Engineer: The target is protein-L-isoaspartate O-methyltransferase from Sphingomonadales: MIDTATRPIDYAAARRAMIDSQLRTSGVNSTAVLARMLSVPREDHVPASARGHCYMDRAIALDNGGTLAQPVSHGKMLSEARPNLEDSALIVENGSGYLAALVEPMVAKLDTVSAEDAATGKKRGSYSLILIDGAIEACPAALAKRLDENGRMVTGLIEDGVTRLAIGKRQGKDMAFLPVADVALPRLPAFDSPKGWSF

The starting binder is a nanobody, numbered sequentially along its chain: QVQLVESGGGLVQPGGSLRLSCVASGFTISDYAFNWFRQAPGKEREFVAGVSGRSGKTYYADSVKGRFTVSRDDAKNTVYLQMNSLKPEDTGVYYCKRKPYLDPDDLWGQGTQVTVSS

Co-folded model of the target and the binder:
């Protein structure tokens, strides 16, 4: 077997192949999204043991207990979110910082928060764009309150065991989600629906 | 020949005020968002304040809210940071940054020193 730790890894070539073989072929064609994903060194956002395969179309477990989603999942998320220089954005992190690195140049202001702090109301502020780096069963009111009245949220949404990419808008104090595509996004347990409800 | 040049830094006593300027040349600022960062000795650069593009919305780090005001004057191609009620903790080099969006390179000024000391 070849020991990949003894060969230089051509990250630039792997990154271009990610663009051409995964993103474009999966319908991710936004010029801005592709430019960001070509520019950000994904290998800096994974454990050393994962650097040899971090550009493959799969999720990567992180040393901190988080997960880095598949490249195509982020490509689809950003294509729907369309971050811009009018946005104040909040990212609910899954531990890699990769989505934040993609988005930071595209928006006027970027904040990040852990999933636990987002779910329990420990993050304050008001945002035109919220990106959740994972999949959720429900959006708690504490997080919904961080979204501007005319803002949008983009997240994985789990309904009946199926994860789809969804765009959320405020409806009063609640969120209304429109699923738009199938997506592979890691579940964020902090946003699980309470078990044991009966009707 | 696109550049940002900061000025207006200096030595000031606690409770004093300074106004920083960030003059852009080689491009028109009207479509861009801008951030102010600062770097204290031995620390990483930290966000201070920002202004969005067309809408002119402003954003502030918690440590400076109520004391600092960011503004822009598109006719003078200049972004400002008004700093009031200065504290020793505000000491550092202040940088103006254009948000790059689709441009391939970050654009930073060279920085201006602010020192708050009795």
């Amino acid at each position: 077997m070849i020991d990949t730790a003894t060969r230089p890894i051509d990250y630039a070539a792997a990154r271009r192949a990610m663009i051409d073989s995964q993103l474009r072929t999966s319908g991710v064609n936004s010029t801005a999204v592709l430019a960001r994903m070509l520019s950000v060194p994904r290998e800096d956002h994974v454990p050393a043991s994962a650097r040899g395969h971090c550009y493959m179309d799969r999720a990567i477990a992180l040393d901190n207990g988080g997960t880095l989603a598949q490249p195509v999942s982020h490509g689809k998320m950003l294509s729907e979110a369309r971050p811009n220089l009018e946005d104040s954005a909040l990212i609910v992190e899954n531990g890699s910082g990769y989505l934040a690195a993609l988005v930071e140049p595209m928006v006027a202001k970027l904040d990040t928060v852990s999933a636990e702090d987002a779910a329990t109301g420990k993050k304050r502020g008001s945002y035109s764009l919220i990106l959740i780096d994972g999949a959720i069963e429900a959006c708690p009111a504490a997080l919904a309150k961080r979204l501007d009245e005319n803002g949008r949220m983009v997240t994985g949404l789990i309904e009946d065991g199926v994860t789809r990419l969804a765009i959320g808008k405020r409806q009063g104090k609640d969120m209304a989600f429109l699923p738009v595509a199938d997506v592979a996004l890691p579940r964020l347990p902090a946003f699980d629906s309470p078990k044991g409800w009966s009707f | 020949q696109v550049q940002l040049v900061e000025s207006g830094g200096g030595l000031v006593q606690p409770g004093g005020s300074l106004r920083l300027s960030c003059v852009a040349s080689g491009f028109t600022i009207s479509d861009y968002a801008f951030n102010w960062f600062r770097q204290a000795p031995g620390k990483e650069r930290e966000f201070v304040a920002g202004v969005s593009g067309r809408s002119g919305k402003t954003y502030y780090a918690d440590s400076v809210k109520g004391r600092f005001t960011v503004s822009r004057d598109d006719a003078k191609n200049t972004v400002y940071l008004q700093m009031n009620s200065l504290k020793p903790e505000d000491t550092g080099v202040y940088y103006c940054k254009r948000k790059p969006y689709l441009d391939p390179d970050d654009l930073w000024g060279q920085g201006t020193q602010v020192t708050v000391s009795s």

How does it sit?

Analyst: All structures and outcomes here are computed, with no experimental support. The binder's CDR2 lies against the target loop carrying L85 and E86, while CDR3 meets the helical stretch from E104 to M106. Binder A33 and N35 contact target A108, and framework F47 rests on target K109.

Engineer: Binder Y59 lies against target S88 and K109. Is the mutation Y59F predicted to improve, impair or maintain binding?

Analyst: Predicted binding improves, and this variant becomes the baseline. F59 keeps both contacts and adds target A108, while binder G53 gains a backbone hydrogen bond with target L85. Losing the hydroxyl may let the ring settle closer.

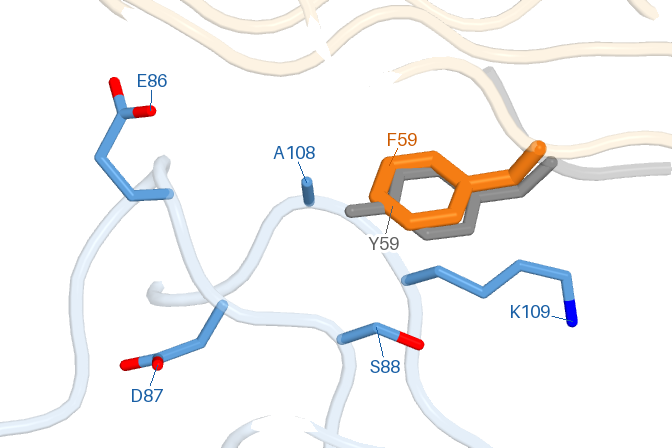
Y59F is shown with the old side chain gray, the new one orange, and target residues including S88, A108 and K109 blue. In every panel, a dashed line is a polar contact in that particular model; the text counts only contacts that most of the models share.

Engineer: Binder S52 hydrogen-bonds to target E86. Binder Y101 touches target L85 and M106 and shares a backbone hydrogen bond with P105. Is the binder improved by S52A with Y101N?

Analyst: It appears not; predicted binding is far worse, with no reliable placement. Losing either the serine hydroxyl or the aromatic packing could be responsible.

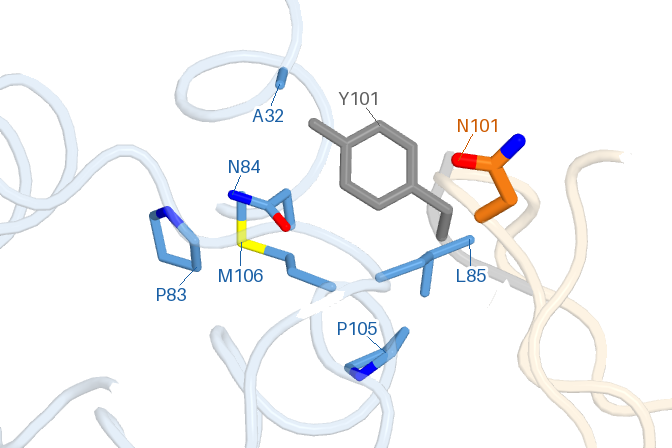
Y101N is shown with target L85, P105 and M106.

Engineer: Binder G53 hydrogen-bonds through its backbone to target L85 and E86, and binder R54 does so to E86. Does G53W with R54S gain or lose predicted affinity against the baseline?

Analyst: It loses much of its predicted affinity and finds no convincing pose. Tryptophan may crowd the closely paired backbones, though R54S could contribute.

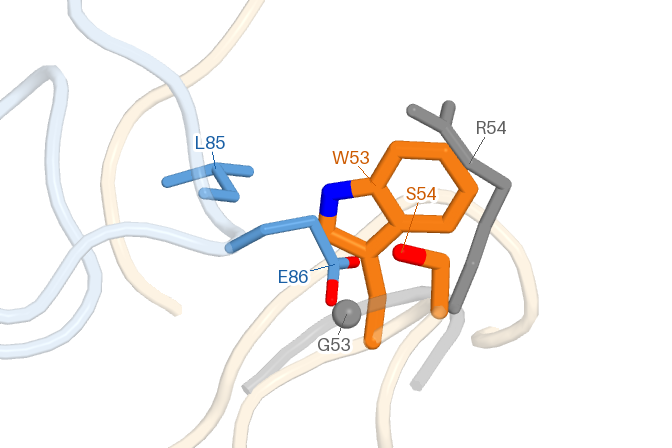
G53W and R54S are overlaid on the earlier pose beside target L85 and E86.

Engineer: Binder D31 only grazes target L85. What consequence does D31Y have?

Analyst: Modelled binding becomes much weaker, and the placement is uncertain. So faint an original contact doesn't explain the loss.

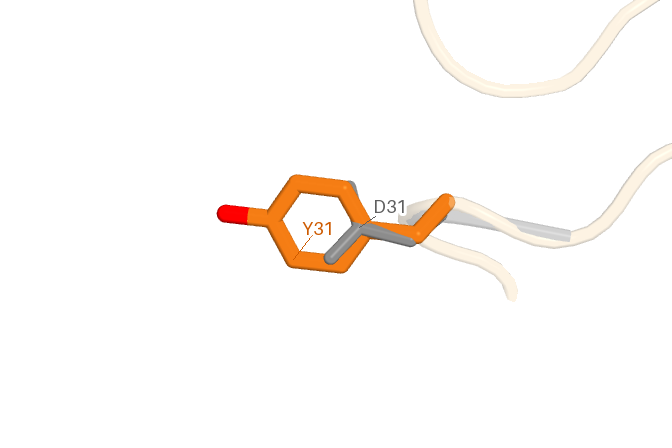
D31Y is overlaid on the earlier pose, with no target residue close enough to draw.

Engineer: Binder K99 forms a salt bridge with target E104, hydrogen-bonds to its backbone and touches target A108. What is your estimate for K99G?

Analyst: It is predicted to impair binding severely, leaving no dependable pose. Glycine removes both the reach and the positive charge that seem to anchor CDR3.

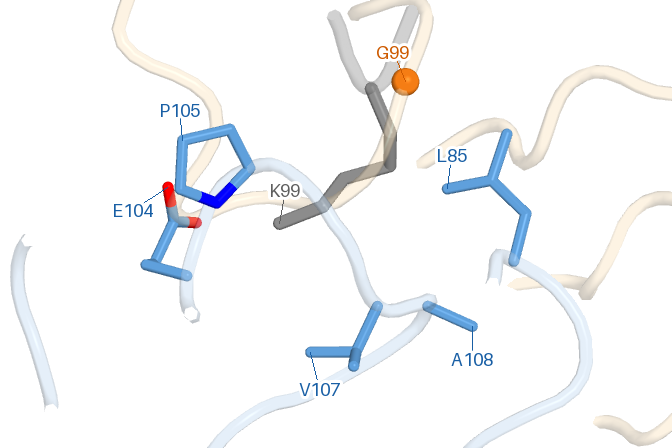
K99G is overlaid on the earlier pose near target E104, V107 and A108.

Engineer: Binder N35 hydrogen-bonds to the backbone of target A108, and binder G53 to target L85 and E86. Does N35W with G53R help?

Analyst: It appears not; predicted binding worsens greatly, without a clear docking position. Both mutations add bulk where hydrogen bonds need a close approach, so either might force the proteins apart.

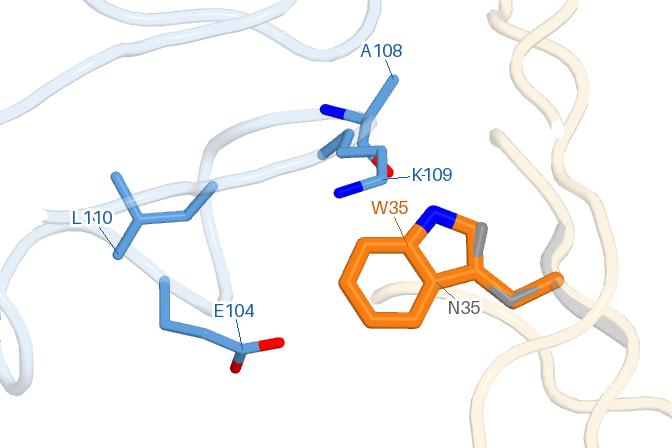
N35W is overlaid on the earlier pose near target E104, A108 and K109.

Engineer: Back at binder K99, the partner of target E104, does K99V gain or lose modelled affinity?

Analyst: Predicted affinity drops sharply, and no trustworthy pose emerges. Valine offers hydrophobic surface, but that apparently cannot replace a long, charged side chain.

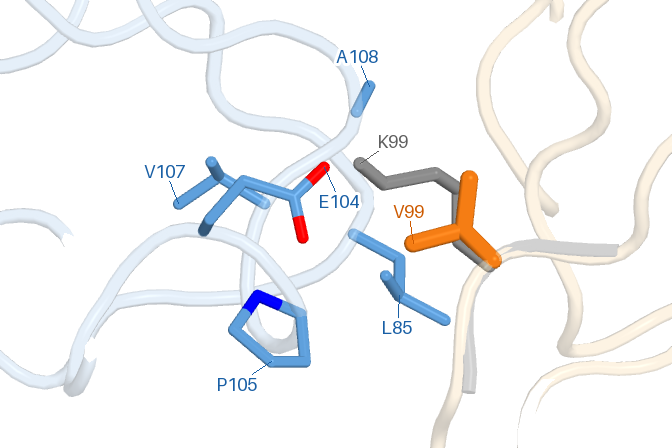
K99V is overlaid on the earlier pose near target E104, P105 and A108.

Engineer: Binder A33 nestles against target L85 and A108. What does A33W do to binding?

Analyst: Binding is expected to become far weaker, with no settled placement. A space that suits a methyl group probably cannot hold an indole ring.

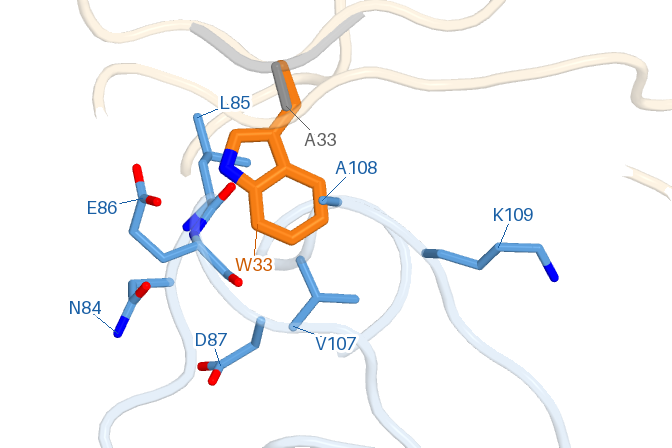
A33W is overlaid on the earlier pose near target L85, V107 and A108.

Engineer: Is K99A, replacing the binder lysine that bridges to target E104, expected to improve, impair or maintain binding?

Analyst: It is expected to impair binding badly, again without a reliable pose. Alanine is neither as flexible as glycine nor branched like valine, so the shared problem seems to be losing lysine's charge and reach.

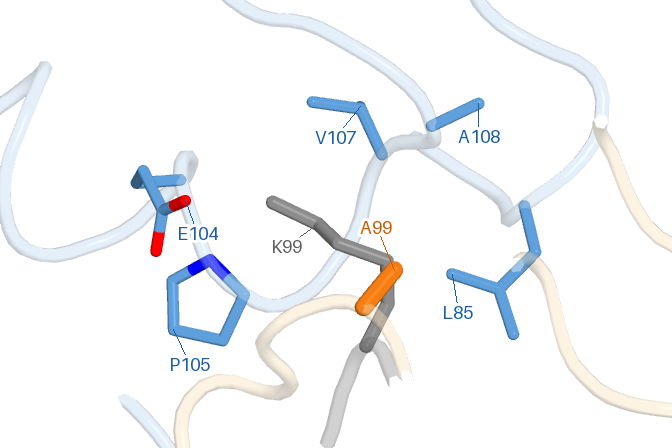
K99A is overlaid on the earlier pose near target E104, V107 and A108.

Engineer: Binder L102 rests on target A32. Is the binder improved by L102S?

Analyst: It appears so in the prediction, and L102S joins Y59F in the baseline. S102 still touches target A32. A small polar residue may suit this spot near target R36, though the contacts alone don't explain the gain.

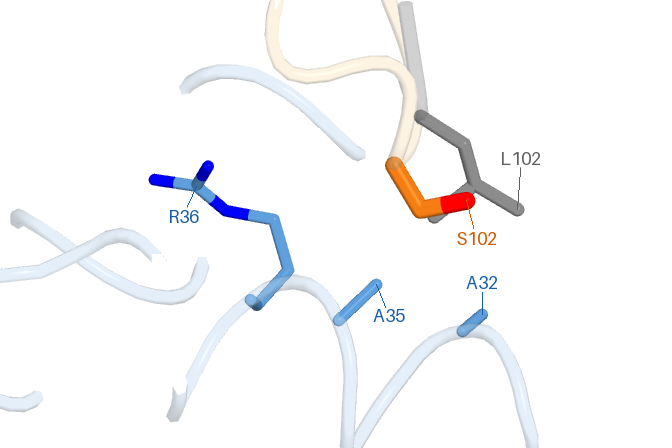
L102S is shown with target A32, A35 and R36.

Engineer: Binder K57 just brushes target E86 and S128. Does K57R gain or lose computed affinity against this baseline?

Analyst: It loses heavily in predicted affinity and cannot be placed with confidence. The charge is preserved and the old contacts are marginal, so the cause is unclear.

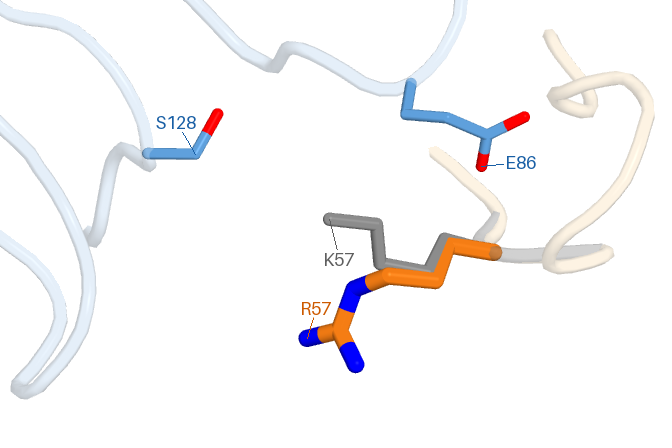
K57R is overlaid on the earlier pose near target E86 and S128.

Engineer: Binder K97 forms a salt bridge with target E104 in the starting design but hardly reaches it in the baseline. What follows from K97S?

Analyst: Computed binding becomes much weaker, with no credible pose. Positive charge near that glutamate may matter even without close contact, or the lysine may support the shape of CDR3.

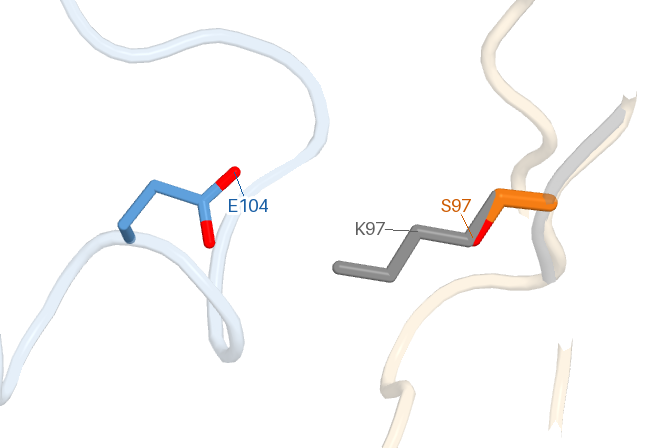
K97S is overlaid on the earlier pose near target E104.

Engineer: Binder S52 still bonds to target E86. Binder Y101 now touches target A32, L85 and M106 and bonds to the backbones of P83 and P105. What is your estimate for S52I with Y101S?

Analyst: The pair is predicted to impair binding greatly, leaving the pose unresolved. As with the earlier pair at these positions, a hydrogen-bonding serine and a well-packed ring disappear together, so neither can be singled out.

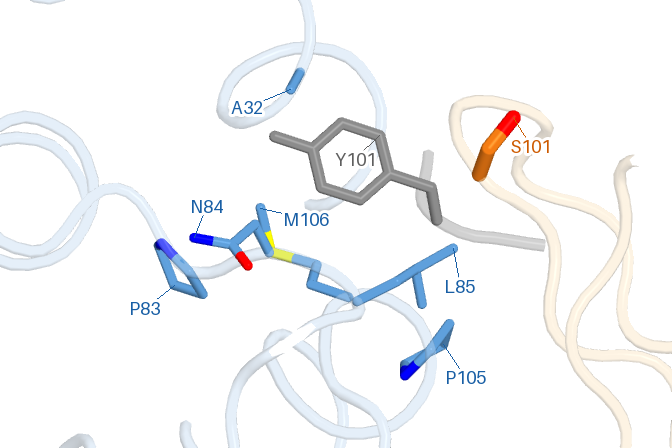
Y101S is shown with target A32, P83, L85 and M106.

Engineer: In this baseline, binder G53 only skims target L85 and E86, while binder S55 bonds to E86 through both backbone and side chain. Does G53A with S55L improve the binder?

Analyst: It appears so; predicted binding strengthens, and both mutations enter the baseline. Binder A53 packs against target L85, and its backbone bonds to L85 and E86. Binder L55 keeps the backbone bond to target E86 and trades the side-chain bond for packing, while binder K99 regains contact with target A108. Modest added packing may steady CDR2, though this trial doesn't separate the two mutations.

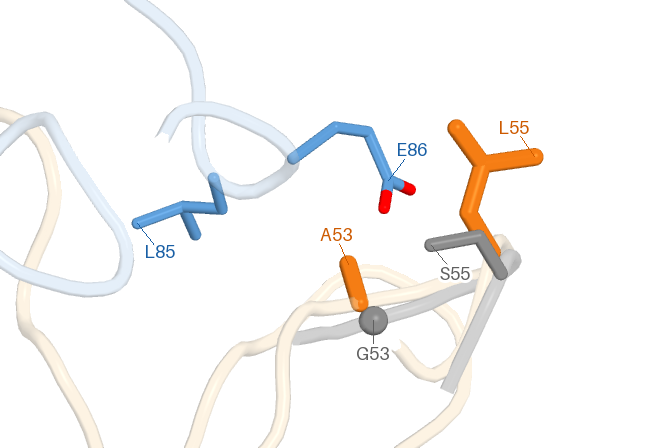
G53A and S55L are shown with target L85 and E86.

Engineer: Binder D31 scarcely meets target L85, and binder L55 lies against target E86 with a backbone bond. Does D31W with L55Y gain or lose modelled affinity?

Analyst: Predicted affinity falls steeply, and the binder docks differently. Its W31 meets target I167, G168, K169, A176 and L178. Its Y55 lies against target R164, P179 and V180 and bonds to the backbones of V180 and A181. Given D31Y, replacing the aspartate with an aromatic may disfavor the original pose, but L55Y could also contribute.

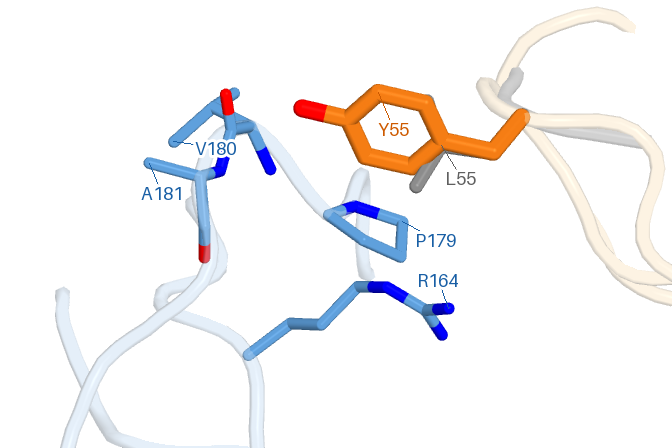
L55Y is shown near target R164, P179, V180 and A181, with the old binder overlaid on the new pose.

Engineer: Binder K99 now has its salt bridge to target E104, bonds to the backbones of E104 and V107, and touches P105 and A108. What consequence does K99H have?

Analyst: Modelled binding becomes far weaker. The pose shifts, and H99 holds no stable target contact. Binder N35 loses its bond to target A108, and binder A53 loses its packing against target L85 and its bond to E86. Histidine, shorter and mostly neutral, probably cannot replace lysine as an anchor.

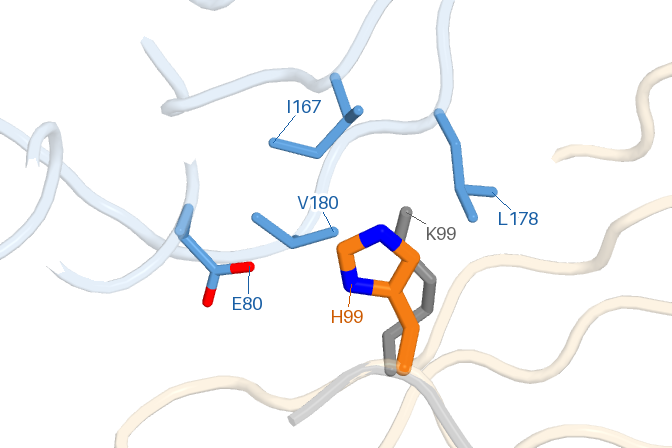
K99H is shown near target E80, I167, L178 and V180, with the old binder overlaid on the new pose.

Engineer: Which design comes out best overall?

Analyst: The one carrying G53A, S55L, Y59F and L102S. Its interface is confidently modelled, and its predicted binding is far better than the starting design's. Its sequence is: QVQLVESGGGLVQPGGSLRLSCVASGFTISDYAFNWFRQAPGKEREFVAGVSARLGKTFYADSVKGRFTVSRDDAKNTVYLQMNSLKPEDTGVYYCKRKPYSDPDDLWGQGTQVTVSS

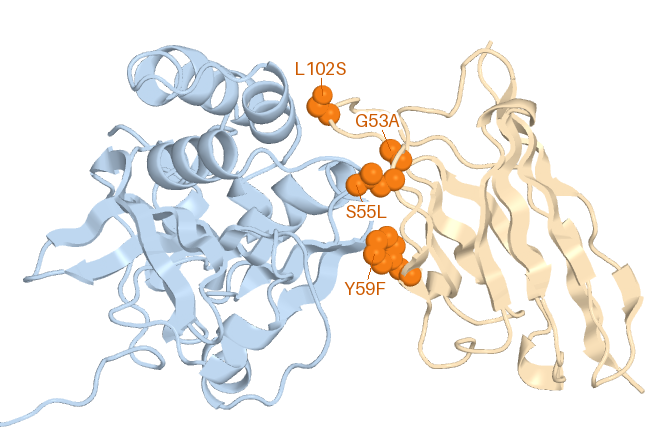
The final complex shows the target in pale blue and the binder in pale orange, with side chains that differ from the start as orange spheres.

Engineer: What does this target want from a binder?

Analyst: The predictions favor lysine at binder position 99, long and charged enough to engage target E104 and the nearby backbone. They also favor a small residue at binder 33 against target L85 and A108, phenylalanine over tyrosine at 59, and serine over leucine at 102.

Paired mutations give less certain support to a close-fitting CDR2, with hydrogen-bonding S52, small A53 and aliphatic L55 along target L85 and E86. The same caution applies to binder N35, which bonds to the target backbone, and aromatic Y101, which covers target L85 and M106.

In the binder, the predictions argue against replacing K99 or putting bulky residues at 31, 33 and probably 35 and 53. They also favor keeping D31, K57 and K97, since a residue with little target contact is not necessarily free to change.